Q: A methionine on one of the target's helices has nanobody aromatics against its side chain and hydrogen bonds to its backbone. Which proteins are these?

The target, a hydrogenase maturation protease from Limisphaerales bacterium: MRCLVIGYGNPSRRDDGVGWFVIERLRDLRVWGIECVTAHQLEIEFADAVQGYDWVIFVDAAVDTQPGQVTVRELAPNVGLHAVSHFLTPEDVLGMCLAMHGKAPKGILISIGGADFDFGEGLTEVTQQAGEKVALALRNWLQHGKGRKSLIG

The starting nanobody: QVQLQESGGGLVQAGGSLRLSCAASGSTSNIFFEGWYRQAPGKEREQVAGIFSDGRTNYADSVKGRFTISRDNDTVYLQMNSLKPEDTAVYYCAAFSRHPRNPGEFYLYWGQGTQVTVSS

Predicted structure:
Amino acid sequence: MRCLVIGYGNPSRRDDGVGWFVIERLRDLRVWGIECVTAHQLEIEFADAVQGYDWVIFVDAAVDTQPGQVTVRELAPNVGLHAVSHFLTPEDVLGMCLAMHGKAPKGILISIGGADFDFGEGLTEVTQQAGEKVALALRNWLQHGKGRKSLIG
Amino acid sequence: QVQLQESGGGLVQAGGSLRLSCAASGSTSNIFFEGWYRQAPGKEREQVAGIFSDGRTNYADSVKGRFTISRDNDTVYLQMNSLKPEDTAVYYCAAFSRHPRNPGEFYLYWGQGTQVTVSS
């Protein structure tokens, strides 16, 4: 089984860097059998790169949820692809992968509510604690199971 | 803007061959991927073959070894050999184009389709 974890966002915008934090924690925890990537935004190249994986897990920050709140949802590829106005979503990445390769990995989006998105580095305490819990949950899921329910615990 | 025009469809006996062409015109310099897709009556559209700007290709399992995608300038070809009745479908080409300034943006263009009918 091949799994890719993509943490994306802007670490120069406080809690918008929580996806990067989760990736750093996964590397520190020495989780086996995964590849980890950080990015400032999702890019077209990810649609090509993800095709070799069974699972792709996207981790980002959310601005419109309670700080520290973790939301996990299973993704469907966006099959109604048309001109995209600004930035790719995880569903767009999976949809482009499906269109270009005839298949797409299973996808999960983990969103972590942030408290502070001003210019600056470093996470608020509540967001960092949520990121830590997400990293531990991902390690457990990758070592023991693959269900959405088991990922949240 | 990109316009895509398919040609080369038609009626052919099982075991026969057809060559489809997809001519791209307009602002084609940002195209990074082109593909052939097909849709049979009552079925969902499926990817048949694709070609990246760097020359890499891929194929659906159902057509591997029988179909070959290639590109010459702004024209993409699909050579279809050993055709079977189940290959009967409308074939569409599509092009993915990068936004010239926004790396997270893309455009998707579709042709109008060309009918391929394989008789037994």
């Amino acid at each position: 089984m091949r799994c890719l974890v993509i943490g994306y966002g802007n670490p120069s915008r406080r809690d918008d860097g929580v996806g990067w934090f989760v990736i750093e924690r996964l590397r520190d925890l020495r989780v086996w059998g995964i590849e980890c990537v950080t990015a400032h935004q999702l890019e077209i190249e990810f649609a090509d790169a993800v095709q070799g994986y069974d699972w792709v897990i996207f981790v980002d920050a959310a601005v419109d949820t309670q700080p520290g709140q973790v939301t996990v949802r299973e993704l469907a590829p966006n099959v109604g692809l048309h001109a995209v106005s600004h930035f790719l979503t995880p569903e767009d990445v999976l949809g482009m992968c499906l269109a270009m390769h005839g298949k797409a990995p299973k996808g999960i989006l983990i969103s972590i509510g942030g408290a502070d998105f001003d210019f600056g580095e470093g996470l608020t305490e509540v967001t960092q604690q949520a990121g830590e819990k997400v990293a531990l949950a991902l390690r457990n899921w990758l070592q023991h199971g693959k269900g959405r329910k088991s990922l949240i615990g | 803007q990109v316009q895509l025009q398919e040609s080369g469809g038609g009626l052919v006996q099982a075991g026969g061959s057809l060559r489809l062409s997809c001519a791209a015109s307009g602002s084609t310099s940002n195209i990074f991927f082109e593909g052939w897709y097909r849709q049979a009556p009552g079925k969902e559209r499926e990817q048949v073959a694709g070609i990246f700007s760097d020359g890499r290709t891929n194929y659906a399992d159902s057509v591997k070894g029988r179909f070959t995608i290639s590109r010459d300038n702004d024209t993409v070809y699909l050579q279809m050999n050993s055709l079977k009745p189940e290959d009967t479908a409308v074939y569409y080409c599509a092009a993915f184009s990068r936004h010239p300034r926004n790396p997270g943006e893309f455009y998707l263009y579709w042709g109008q389709g060309t009918q391929v009918t394989v008789s037994s």

A: That residue is the target's Met100, numbering each chain sequentially rather than by an antibody scheme. All structures and outcomes here are computed, with no experiment behind them.

Q: What does the first round, E105H in the nanobody's CDR3, do?

A: Glu105 lies against the target's Ser85 and His86. Histidine is expected to leave affinity about the same. It keeps the His86 contact and hydrogen-bonds to that residue's backbone, but leaves Ser85, perhaps an even trade. The starting design remains the current lead.

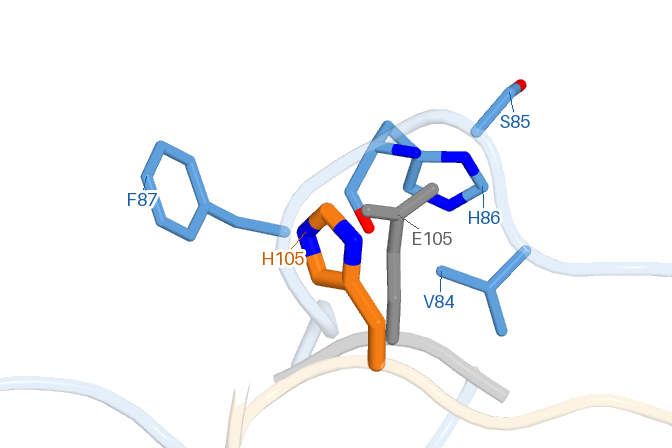
E105H, with the old side chain gray, the new one orange, and the target's Val84 to Phe87 blue. Dashes in these pictures mark polar contacts in a single prediction; a bond that most other predictions lack is treated as absent in the text.

Q: And F96L?

A: The nanobody's Phe96, in CDR3, rests on the target's Leu81, Met96 and Ala99. Leucine is expected to hurt badly. No reliable complex emerges, suggesting that a smaller hydrophobic group cannot fill this patch.

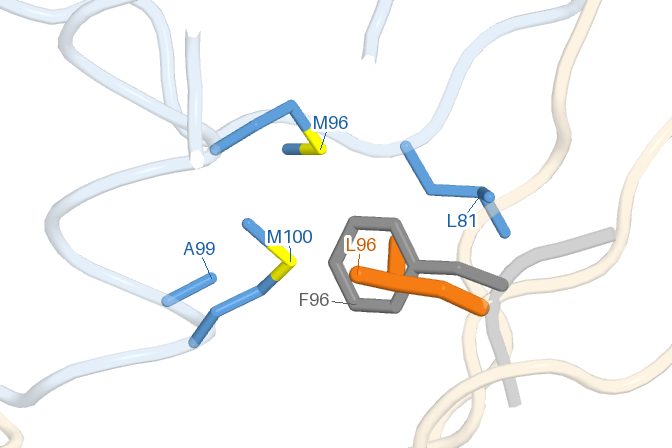
F96L beside the target's Leu81, Met96, Ala99 and Met100.

Q: What about F96S?

A: Replacing the same ring with serine is expected to reduce affinity sharply. The binding mode is again uncertain, and a small polar group probably leaves the patch uncovered. Phe96 stays.

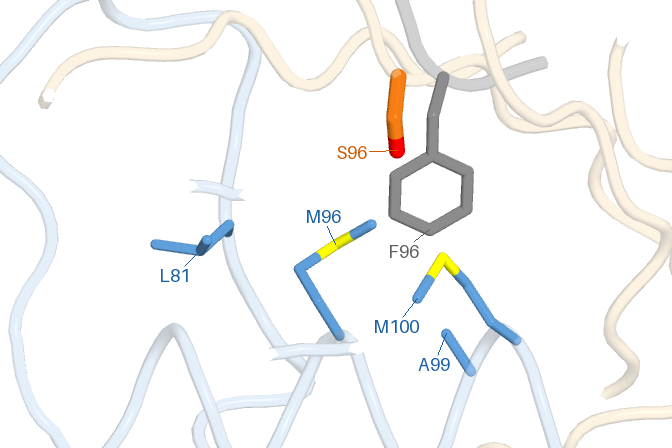
F96S beside the target's Leu81, Met96, Ala99 and Met100.

Q: How does F32Y in CDR1 fare?

A: Phe32 touches the target's Ile44 and Met96. Tyrosine is expected to enhance affinity and joins the current lead. It contacts the target's Ile44, Glu45 and Met100, so a ring with a polar tip may suit this boundary between greasy and acidic surface.

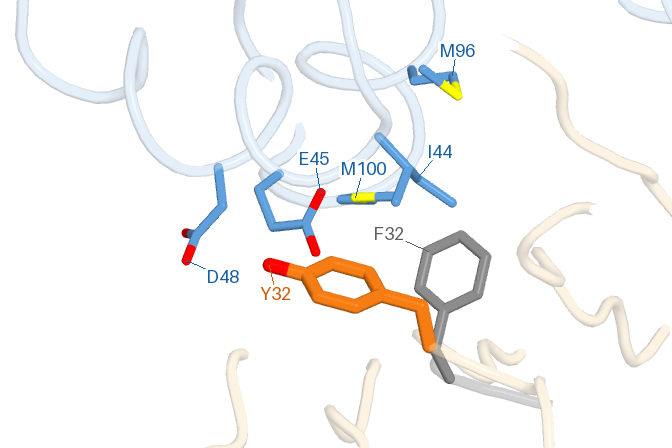
F32Y among the target's Ile44, Glu45, Asp48, Met96 and Met100.

Q: And the same substitution in CDR3, F106Y?

A: Phe106 sits against the target's His86, Leu88, Asp92 and Met96. This one is expected to help and is carried forward. Tyrosine keeps only Leu88 and Met96, so the contacts do not explain the gain.

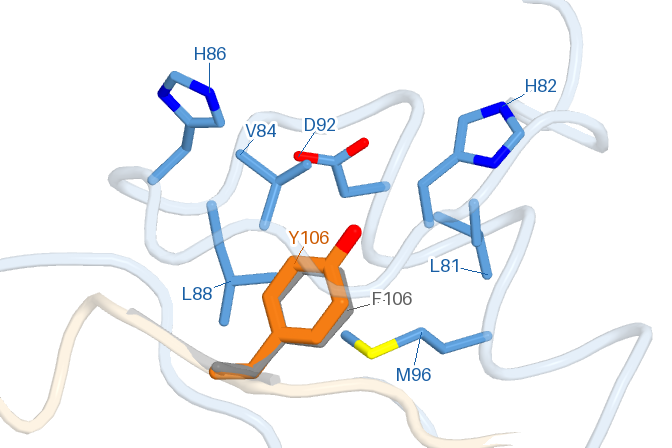
F106Y near the target's His86, Leu88, Asp92 and Met96.

Q: What happens with L108R?

A: In CDR3, Leu108 leans on the target's Leu81 and shares a backbone hydrogen bond with Ala83. Arginine is expected to reduce affinity, so leucine stays. It forms a salt bridge with the target's Asp92 and bonds to Asn78's backbone, but both original contacts vanish, and the nanobody's Phe96 also leaves Leu81. The polar gains apparently cannot repay those losses.

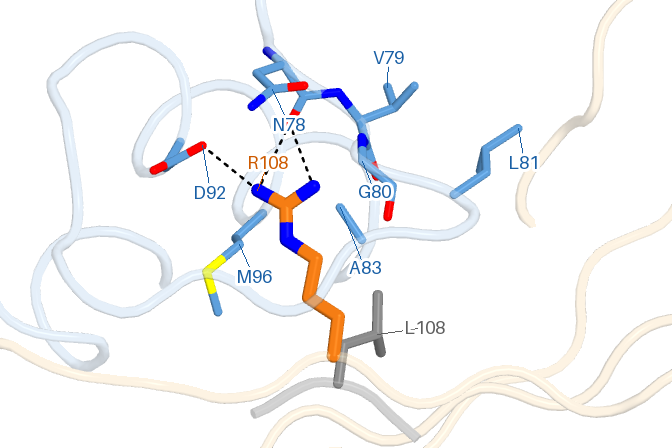
L108R near the target's Asn78, Leu81, Ala83 and Asp92.

Q: What about F52S/R98I/P103I together?

A: Phe52 in CDR2 covers the target's Asp48, Met100 and His101. In CDR3, Arg98 pairs with the target's Glu45, and Pro103 touches Glu43. A large drop in affinity is expected, and the set is discarded. No dependable pose remains. Losing a ring and a salt bridge could explain that, but the substitutions cannot be judged separately.

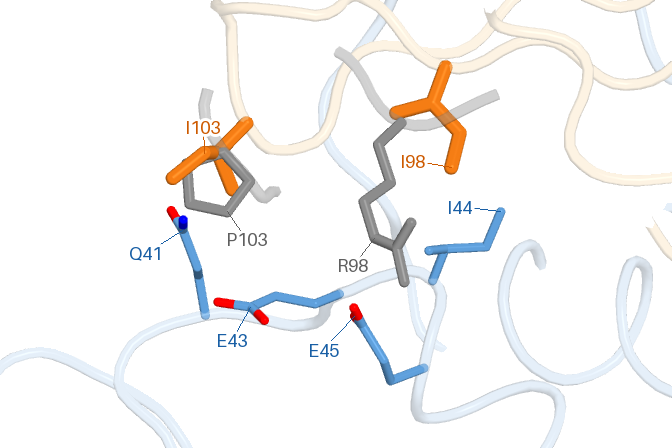
P103I and R98I near the target's Gln41, Glu43, Ile44 and Glu45.

Q: And F52I/F96Q/G104T?

A: Phe52 and Phe96 both reach the target's Met100, while Gly104 in CDR3 bonds backbone to backbone with the target's Leu88. The combination is expected to hurt severely and is dropped. Its placement is unresolved. The earlier rounds make losing Phe96 a suspect, though the others may contribute.

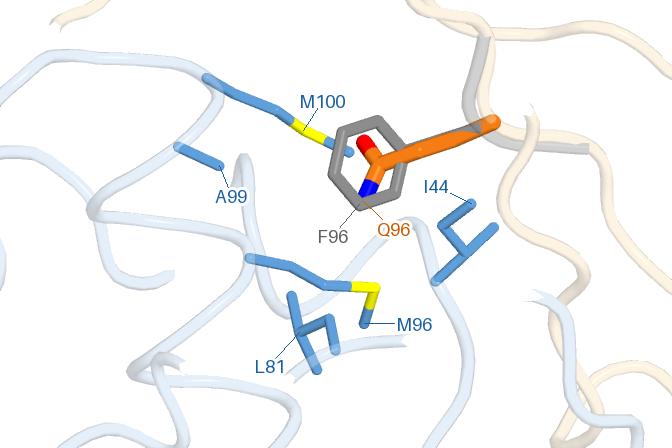
F96Q, laid onto the earlier design's pose, by the target's Leu81, Met96, Ala99 and Met100.

Q: What does G104L do alone?

A: Gly104 supplies that bond to the target's Leu88. Leucine is expected to reduce affinity greatly, so glycine stays. The side chain reaches the target's Gln41 and Phe87, but the bond disappears, and the nanobody's Tyr32 loses Glu45 and Asp48. Added bulk probably displaces the loop.

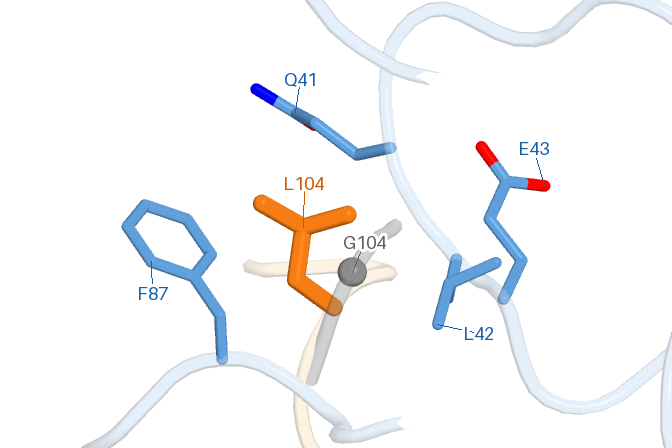
G104L near the target's Gln41, Leu42, Glu43 and Phe87.

Q: And E105G?

A: Glu105 now touches the target's His86 and Phe87. Glycine is expected to help and enters the current lead. It only grazes the target's Ser85 and His86, but the nanobody's Asn102 and Tyr106 gain hydrogen bonds to the backbones of His86 and His82, respectively. Removing the side chain may let the loops settle together.

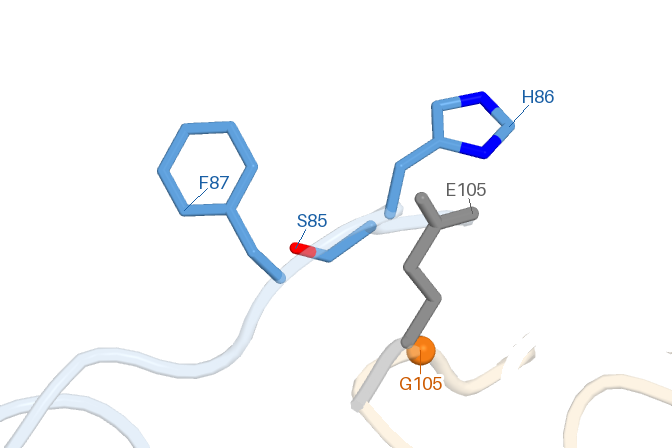
E105G beside the target's Ser85, His86 and Phe87.

Q: How about Y107T?

A: Tyr107 in CDR3 rests on the target's Val84. Threonine is expected to hurt and is not kept. It merely brushes the target's Ala83, so lost packing is a possible cause.

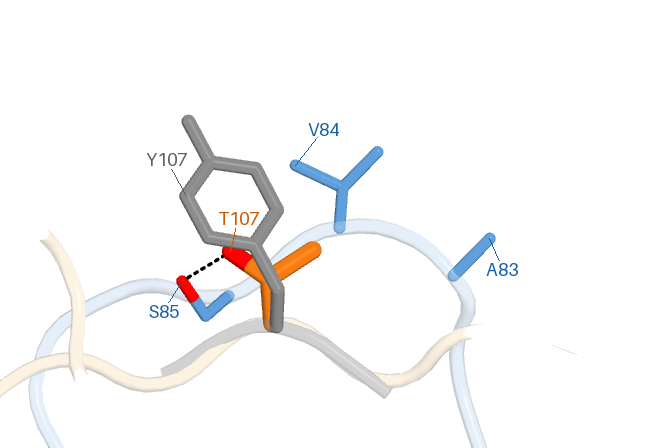
Y107T beside the target's Ala83, Val84 and Ser85.

Q: And Y107A?

A: This removes the same ring from the target's Val84. Little change in affinity is expected, and the current lead stands. Alanine hardly touches the target's Ala83 and Val84, so lost packing alone cannot explain threonine's result. Its branched shape may suit this backbone poorly.

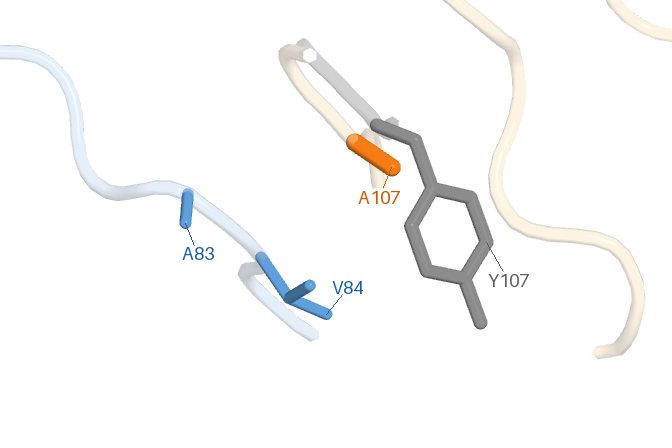
Y107A beside the target's Ala83 and Val84.

Q: What about F52W/N102H/Y107A?

A: Phe52 contacts the target's Asp48, Met100 and His101, Asn102 bonds to His86's backbone, and Tyr107 touches Val84. Together the substitutions are expected to enhance affinity, and all are carried forward. Trp52 hydrogen-bonds to the target's Asp48, plausibly through its ring NH, and still touches His101. His102 lies against the target's His86, which gains a backbone bond to Gly105. Ala107 remains peripheral and was neutral alone, so the gain probably involves the other two, though neither is isolated.

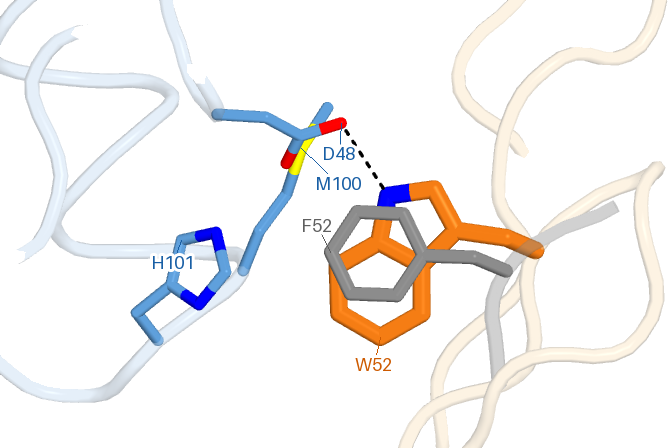
F52W beside the target's Asp48, Met100 and His101.

Q: And Y32F/G104L/Y106D?

A: Tyr32 now hydrogen-bonds to the target's Asp48 while touching Ile44, Glu45 and Met100. Gly104 holds the target's Leu88, and Tyr106 spans Leu81, His82, Ser85, Leu88 and Met96. This set is expected to hurt heavily and is rejected. No credible pose forms. A lost hydroxyl, a crowded loop and a charge on hydrophobic surface could each contribute.

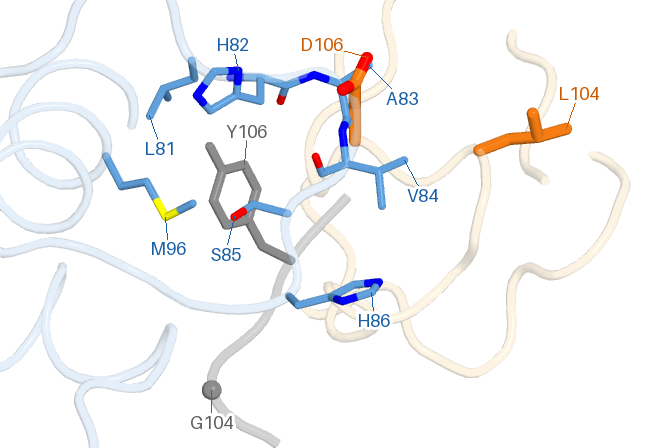
Y106D and G104L, laid onto the earlier design's pose, near the target's Leu81 to His86 and Met96.

Q: How does G104L alone fare on the current lead?

A: Gly104 still bonds to the target's Leu88. Leucine is expected to reduce affinity, less steeply than before, and is not kept. It touches the target's Gln41 but again forfeits the bond, while the nanobody's Tyr106 trades His82 for Asp92. The loop seems to shift.

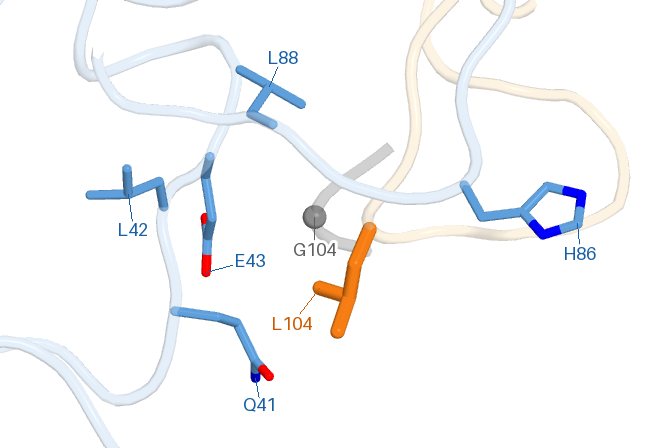
G104L near the target's Gln41, Glu43, His86 and Leu88.

Q: And G105L?

A: Gly105 shares a backbone hydrogen bond with the target's His86. Leucine is expected to hurt, so glycine remains. It packs against the target's His86 and Phe87, but the bond goes, and the nanobody's His99 and His102 lose His86. Like glutamate and histidine, it may obstruct a close approach.

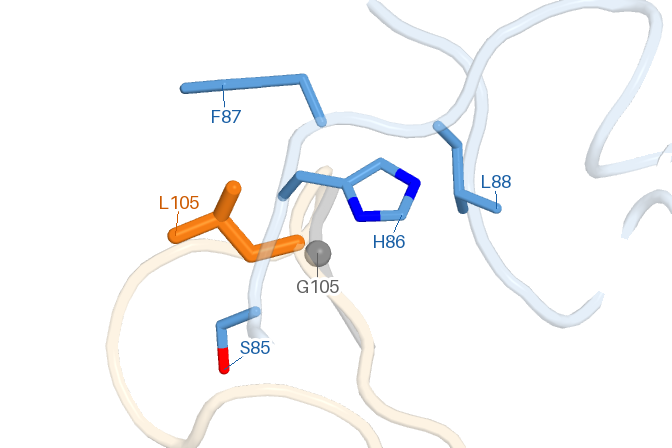
G105L beside the target's Ser85 to Leu88.

Q: Which design comes out best?

A: The one carrying F32Y/F52W/N102H/E105G/F106Y/Y107A, which is expected to bind far better than the start: QVQLQESGGGLVQAGGSLRLSCAASGSTSNIYFEGWYRQAPGKEREQVAGIWSDGRTNYADSVKGRFTISRDNDTVYLQMNSLKPEDTAVYYCAAFSRHPRHPGGYALYWGQGTQVTVSS

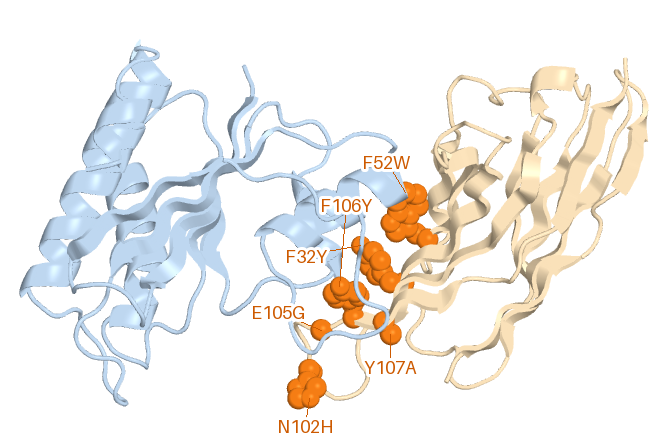
The final complex, target pale blue and nanobody pale orange, with side chains that differ from the start as orange spheres.

Q: What does this target want from a binder?

A: The predictions favor aromatics over its hydrophobic surface: phenylalanine at nanobody position 96 against the target's Met96, Ala99 and Met100, and tyrosine at 106 against Leu81, Leu88 and Met96. The target's acidic Glu45 and Asp48 suit hydrogen-bonding rings and positive charges, here Tyr32, Trp52, Arg56 and Arg98. The nanobody's Tyr37, Gln47 and Asn58 bond to the backbone at Ala99 and Met100, though they are never varied.

Along the target's loop from Leu81 to Leu88, the predictions favor backbone pairing, with nanobody glycines at 104 and 105 and leucine at 108. They disfavor shrinking Phe96, adding bulk at those glycines, threonine at 107, and exchanging Leu108's packing for a salt bridge.